Client: The target is a bacterial zinc finger DksA/TraR C4-type domain-containing protein: MDSLAREARDALVQRGERLRSRARPPPSVPEPGSLLSEAERQELLDIDAALQRIAGGQFGRCERCGGAMGRHRLRAIPEARYCMTCATLGR

The starting nanobody is: QVQLVESGGGMVQPGGSLRLSCAASGFILPVLLMSWVRRAPGKGPEWVSDIVYEGDGTWYADSVKGRFTISRDNAKNTLYLQMNSLKPEDTALYYCAREANIGLLGRIHWGQGTQVTVSS

Predicted starting complex, target first:
Amino acid sequence: MDSLAREARDALVQRGERLRSRARPPPSVPEPGSLLSEAERQELLDIDAALQRIAGGQFGRCERCGGAMGRHRLRAIPEARYCMTCATLGR
Amino acid sequence: QVQLVESGGGMVQPGGSLRLSCAASGFILPVLLMSWVRRAPGKGPEWVSDIVYEGDGTWYADSVKGRFTISRDNAKNTLYLQMNSLKPEDTALYYCAREANIGLLGRIHWGQGTQVTVSS
Repeated sequence: MDSLAREARDALVQRGERLRSRARPPPSVPEPGSLLSEAERQELLDIDAALQRIAGGQFGRCERCGGAMGRHRLRAIPEARYCMTCATLGR
Repeated sequence: QVQLVESGGGMVQPGGSLRLSCAASGFILPVLLMSWVRRAPGKGPEWVSDIVYEGDGTWYADSVKGRFTISRDNAKNTLYLQMNSLKPEDTALYYCAREANIGLLGRIHWGQGTQVTVSS
């Protein structure tokens, strides 16, 4: 695993742990899952999917074209699935 | 709901200059990366430039390096693209994009685009 992938894995693990710690209910909340918004639940899914891509050796590859994504983009958004060009095609 | 509005496009002769603006409005979540992407007639989209929301990072496609300059004014929620030494191959619909990874999980917000036409 290269240094960028290790950096991304560590960042994603930390973000996931912060979100999961917020999902734990305080005494005044009746349902544990109600503490996370739909966007936050989706963020956990994206984090877990990115961690699976890192573990499987697919980190940094665009899921549409197969091309390598820029290192600056991957540092900023390690859960990114598409290069910027392919993201535009989904319009 | 975030709205992005590009402006500053138009018709210009080869060698000319244009400055594109992208104004953001609505509820703005923290953003990490802002971008320009263009779509030429009959071609797929082409990434043009990125800038970090915080810090000094800028990046350009090889085809525009040295001619285009990306910049931002975060107090005005505005992204800019200064385009110099324009060529006919720069003719395209230019879009700005903002990427956020908090609460939006890497979703990309796009504008409607502004047309740039370079012809003699």

Consultant: Every binding outcome here is computed from predicted structures, with nothing measured.

Client: The first step is N101F, numbering sequentially along each chain. Tighter or looser binding?

Consultant: Looser, by prediction. The binder's Asn101, in CDR3, makes a backbone hydrogen bond with the target's Arg15. With phenylalanine, no reliable binding pose emerges, perhaps because a nonpolar ring suits this charged patch poorly. Asn101 stays.

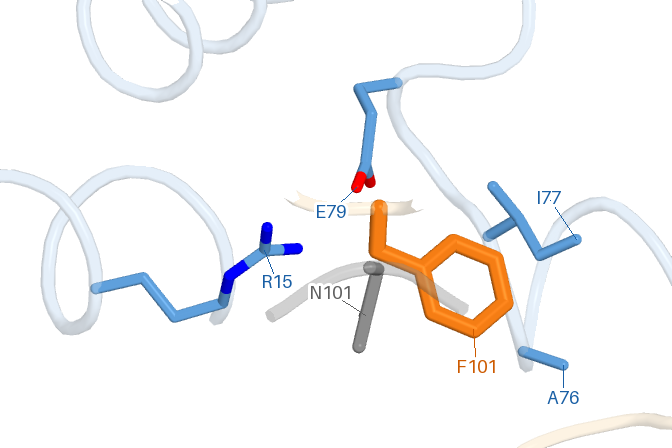
N101F near target Arg15 and Glu79, with the old side chain gray, the new one orange and target residues blue. Each close-up shows one of several predicted models, with close polar atoms joined by dashes; the description keeps to bonds found in a majority of the models.

Client: Does L33S lose or gain affinity?

Consultant: It loses predicted affinity. Leu33 in CDR1 rests against the target's Arg73, and the serine variant cannot be placed with confidence. Serine is probably too small and polar to replace that packing, so leucine remains.

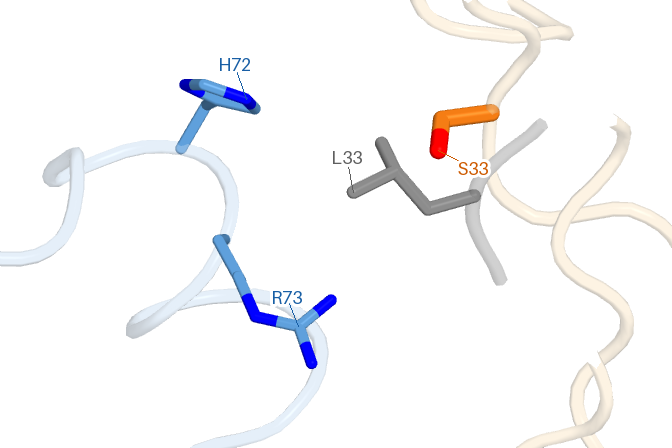
L33S beside target His72 and Arg73.

Client: Does E99Y help or hurt?

Consultant: It hurts modelled binding. Glu99 in CDR3 forms a salt bridge with target Arg73 and touches Ile77 and Met84. Tyrosine removes the charge and adds bulk, either of which could explain why the pose becomes uncertain.

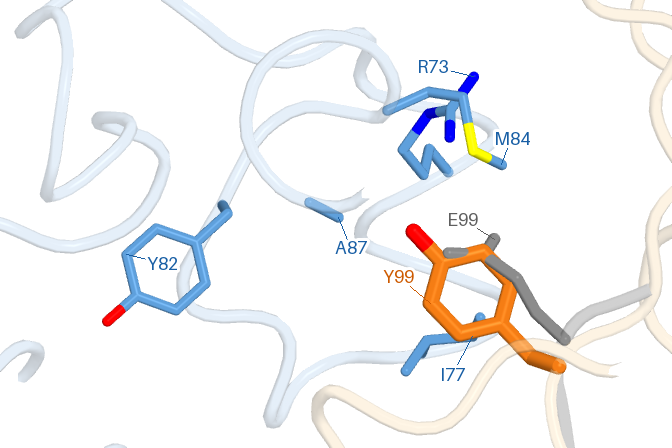
E99Y among target Arg73, Ile77 and Met84.

Client: Tighter or looser after E99D?

Consultant: Predicted to be looser, with no dependable pose. Aspartate keeps the charge but is one carbon shorter, suggesting that length matters too opposite target Arg73. The starting sequence remains the best design so far.

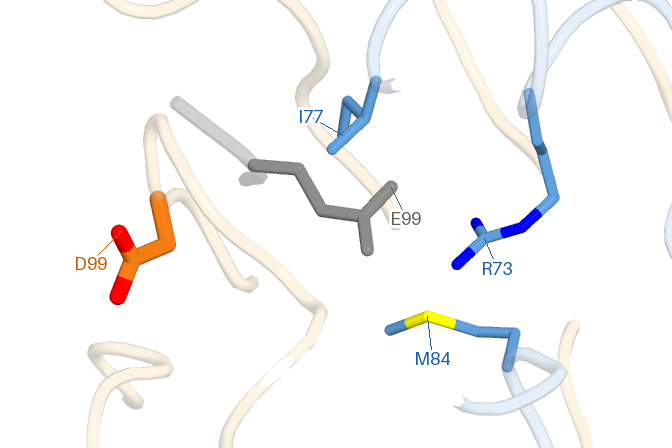
E99D with target Arg73, Ile77 and Met84.

Client: Does the N101R variant lose or gain affinity?

Consultant: It gains a great deal in the prediction. Where asparagine had a backbone hydrogen bond with target Arg15, arginine forms a salt bridge with target Glu79 and hydrogen-bonds to the backbone of Ala76. It also lies against Arg15, a like charge, but the new bonds apparently outweigh any repulsion. N101R is carried forward.

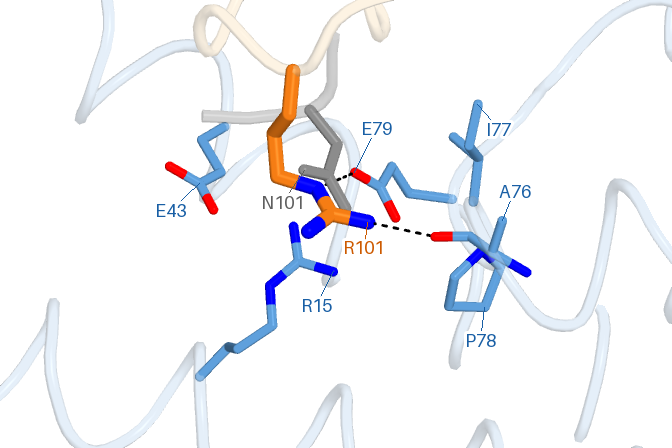
N101R amid target Arg15, Ala76 and Glu79.

Client: Does L33F+D50L help or hurt?

Consultant: It hurts predicted binding badly. Before, the binder's Leu33 meets target Arg73, and Asp50 in CDR2 hydrogen-bonds to target His72. Afterwards there is no trustworthy pose. A leucine side chain cannot make that bond, and phenylalanine may crowd Arg73, but this step cannot separate the two effects.

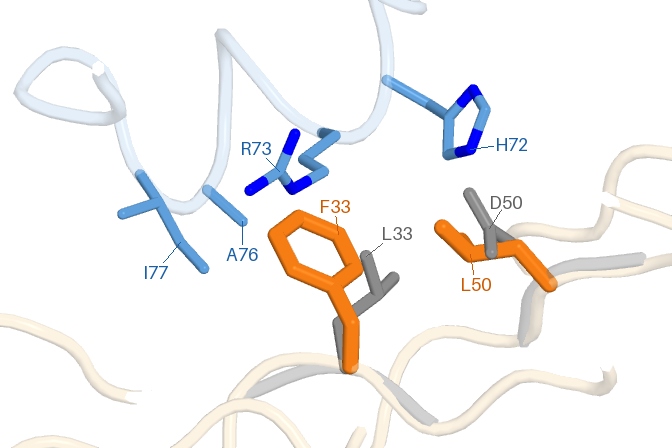
L33F+D50L laid onto the earlier design's pose, near target His72 and Arg73.

Client: Tighter or looser with L104G+L105V?

Consultant: Tighter, as modelled. In CDR3, Leu104 lies against target Gln42, while Leu105 only grazes Asp46. After the change, Gly104 makes only glancing contacts, and Val105 settles against Ala39, Gln42 and Glu43 on a target helix. The binder's Arg101 also stops packing against target Arg15. Smaller residues may let the loop seat better, though neither mutation can be credited alone. Both are kept.

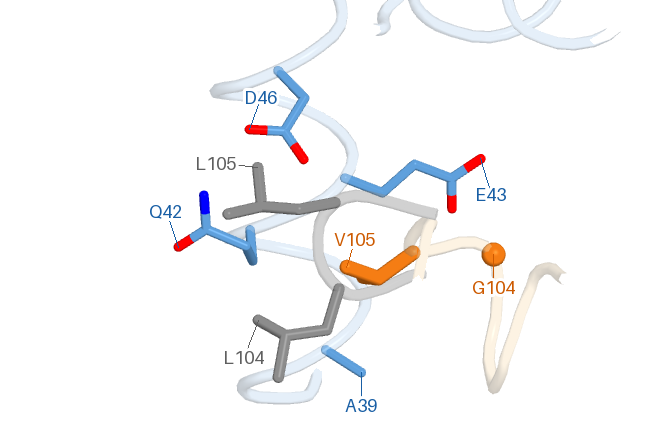
L104G+L105V near target Ala39, Gln42 and Glu43, with the old binder laid onto the new pose.

Client: Does G106V lose or gain affinity against the best design so far?

Consultant: It gains computed affinity. The binder's Gly106 has no consistent target contact, whereas valine packs against Ile77 and Glu79 in a target loop. It plausibly covers exposed nonpolar surface and may also stiffen CDR3. G106V joins the design.

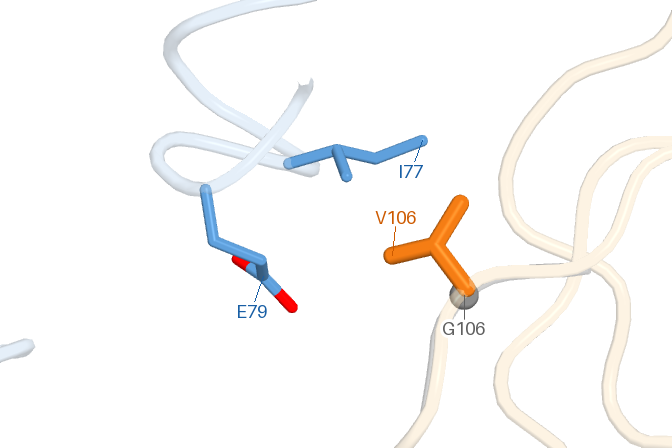
G106V beside target Ile77 and Glu79.

Client: Does V52S+E99D help or hurt?

Consultant: It hurts, the prediction says. Position 52 in CDR2 has no lasting contact with the target as either residue. Asp99 keeps glutamate's salt bridge with target Arg73 and its packing against Ile77, and the binder's Leu33 even picks up target Ala76. The contacts don't explain the loss, although it agrees with E99D alone.

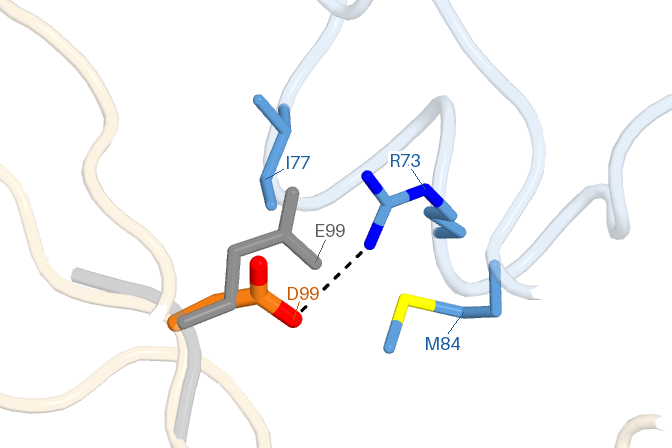
E99D facing target Arg73 and Ile77.

Client: Tighter or looser binding after D50N?

Consultant: Much looser, by prediction. The binder's Asp50 both hydrogen-bonds to and packs against target His72, which asparagine merely brushes. The two side chains are nearly the same size, so the negatively charged carboxylate is probably what holds the histidine.

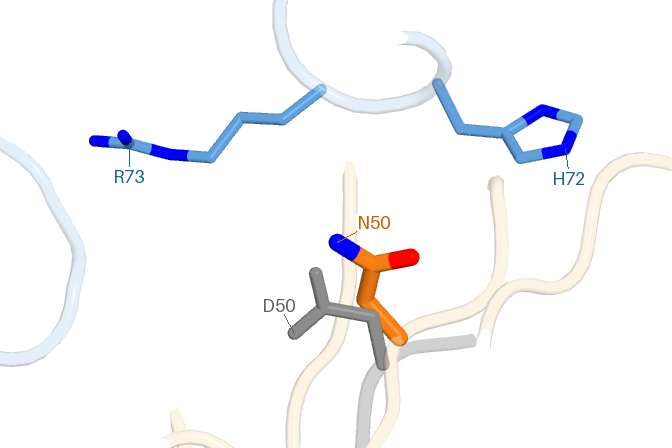
D50N near target His72 and Arg73.

Client: Is affinity lost or gained with A97M+G104N?

Consultant: A large loss is predicted. The binder's Ala97 just reaches target Met84, and its Gly104 skims target Arg15, Glu43 and Glu79. With both enlarged, the complex has no convincing arrangement. Space may be tight, or the loop may need glycine's flexibility, and either mutation could be responsible.

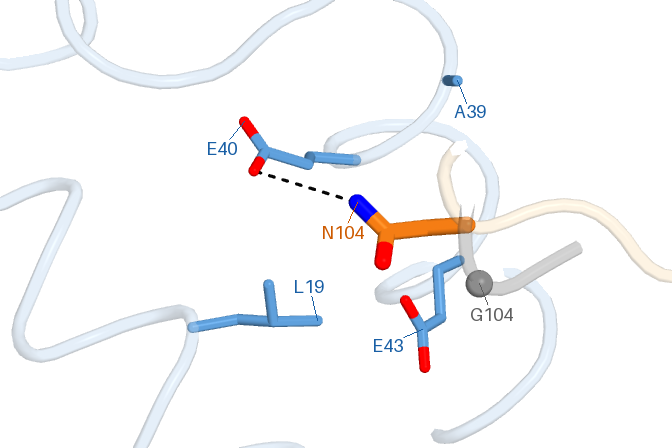
G104N near target Ala39, Glu40 and Glu43.

Client: Does M34E+V105A help or hurt?

Consultant: Neither, as modelled. Position 34 in CDR1 makes no regular target contact before or after. The binder's Ala105 retains target Ala39 and Gln42 but gives up valine's contact with Glu43, which hints that this contact is dispensable, unless the mutations offset each other. The best design so far keeps Met34 and Val105.

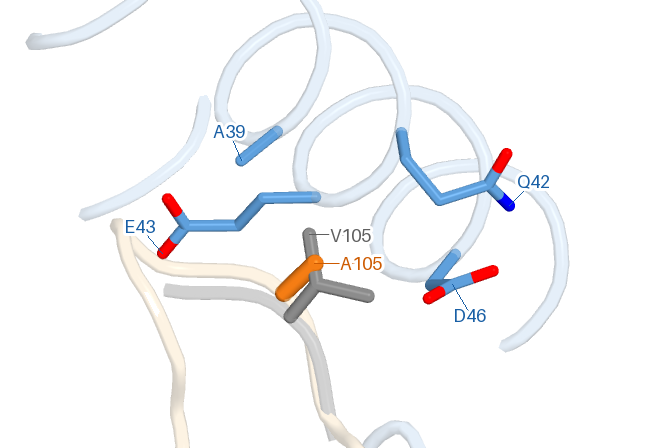
V105A alongside target Ala39, Gln42 and Glu43.

Client: Tighter or looser after L32W?

Consultant: Far looser in the prediction. Leu32 in CDR1 sits against target Ile77. Tryptophan meets target Ala76 instead, while the binder's Glu99 adds packing against target Arg73. The large ring seems a poor substitute for a snug match between two aliphatic side chains.

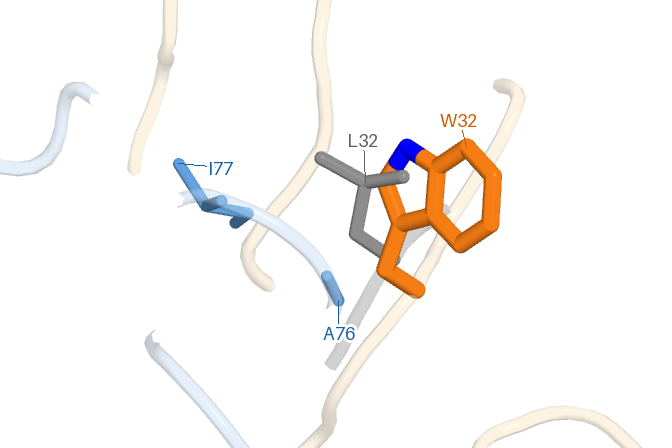
L32W beside target Ala76 and Ile77.

Client: Does L32D+D50N lose or gain affinity?

Consultant: It is expected to lose heavily. The binder's Leu32 and Asp50 engage target Ile77 and His72 respectively, and the variant has no reliable pose. A charge beside isoleucine is likely unfavorable, but D50N alone already costs a lot, so the share due to L32D is unknown.

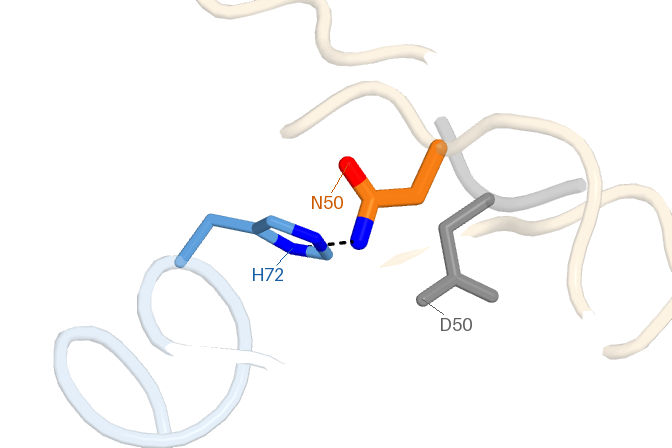
D50N next to target His72.

Client: Does V52L+E99D help or hurt?

Consultant: It hurts computed binding severely. The binder's Leu52, like valine, finds no stable partner on the target, and Asp99 still bridges to target Arg73 and touches Ile77. The drop exceeds that of V52S+E99D, so position 52 may matter indirectly, but the contacts don't show how.

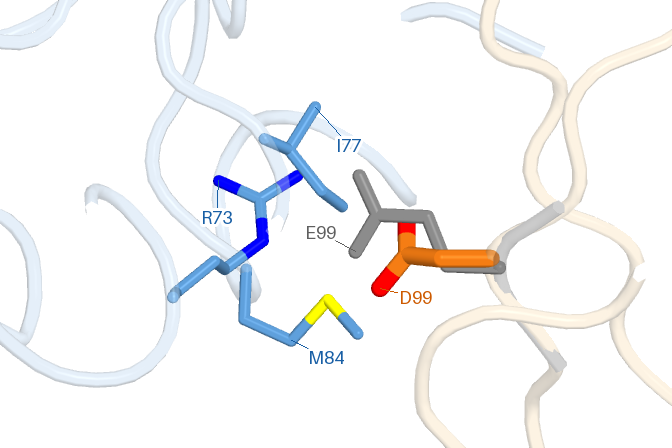
E99D near target Arg73, Ile77 and Met84.

Client: Tighter or looser with L33D?

Consultant: Predicted to be much looser. An acid might seem a natural partner for target Arg73, yet replacing the leucine that leans on it leaves the pose unresolved. The binder's Glu99 already pairs with that arginine, so position 33 probably serves better by supplying nonpolar packing.

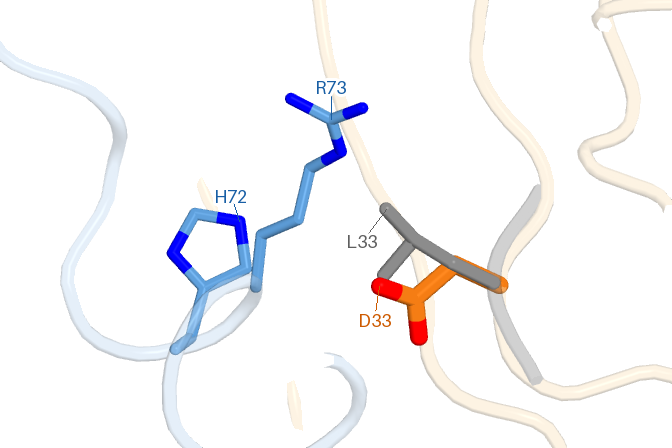
L33D laid onto the earlier design's pose, beside target His72 and Arg73.

Client: Does L33E lose or gain affinity?

Consultant: It loses a great deal of predicted affinity. Leucine's packing against target Arg73 again gives way to an uncertain pose. A longer acid does not rescue the position, which suggests that polarity is more the problem than reach.

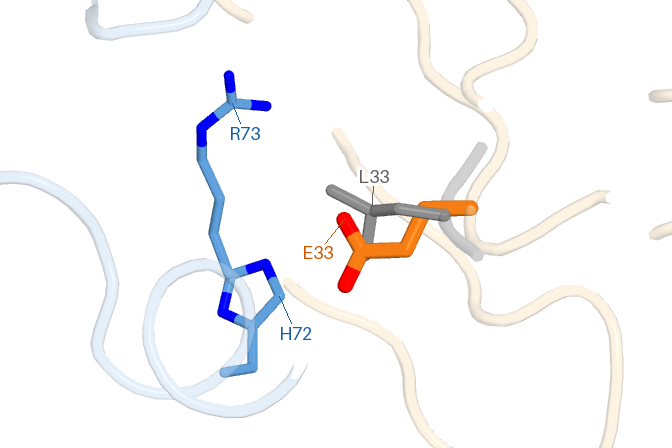
L33E near target His72 and Arg73.

Client: Which design is best overall?

Consultant: The one carrying N101R+L104G+L105V+G106V. It has a confidently modelled interface and is predicted to bind far better than the start: QVQLVESGGGMVQPGGSLRLSCAASGFILPVLLMSWVRRAPGKGPEWVSDIVYEGDGTWYADSVKGRFTISRDNAKNTLYLQMNSLKPEDTALYYCAREARIGGVVRIHWGQGTQVTVSS

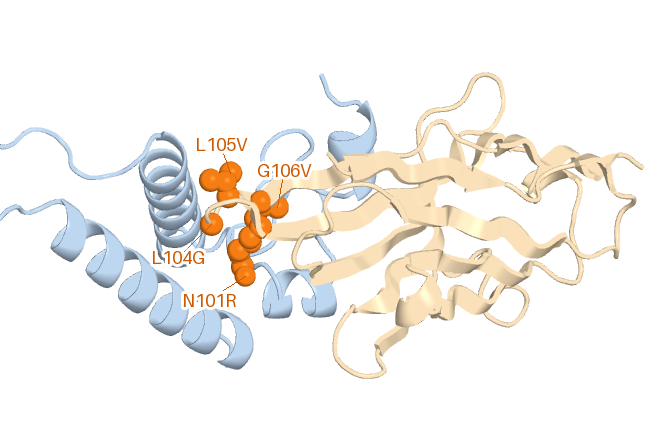
The final complex, with the target pale blue, the binder pale orange and side chains that differ from the start as orange spheres.

Client: What does this target want from a binder?

Consultant: The predictions favor three charged binder residues: aspartate at 50 for target His72, glutamate at 99 for Arg73, and arginine at 101 for Glu79 and the Ala76 backbone.

Around them they favor medium-sized aliphatic side chains: Leu32 and Val106 against target Ile77, and Leu33 against target Arg73. Gly104 with Val105 suits the target helix bearing Ala39 and Gln42, and alanine may serve at 105 too. The binder's Pro45, Trp47 and Trp110 cover the target helix from Met84 to Leu89, and its Trp59 meets target His72, though no step tests these.

The predictions argue against neutralizing binder position 50, shortening or neutralizing 99, putting polar or acidic residues at 33, and placing large aromatic rings at 32 or 101.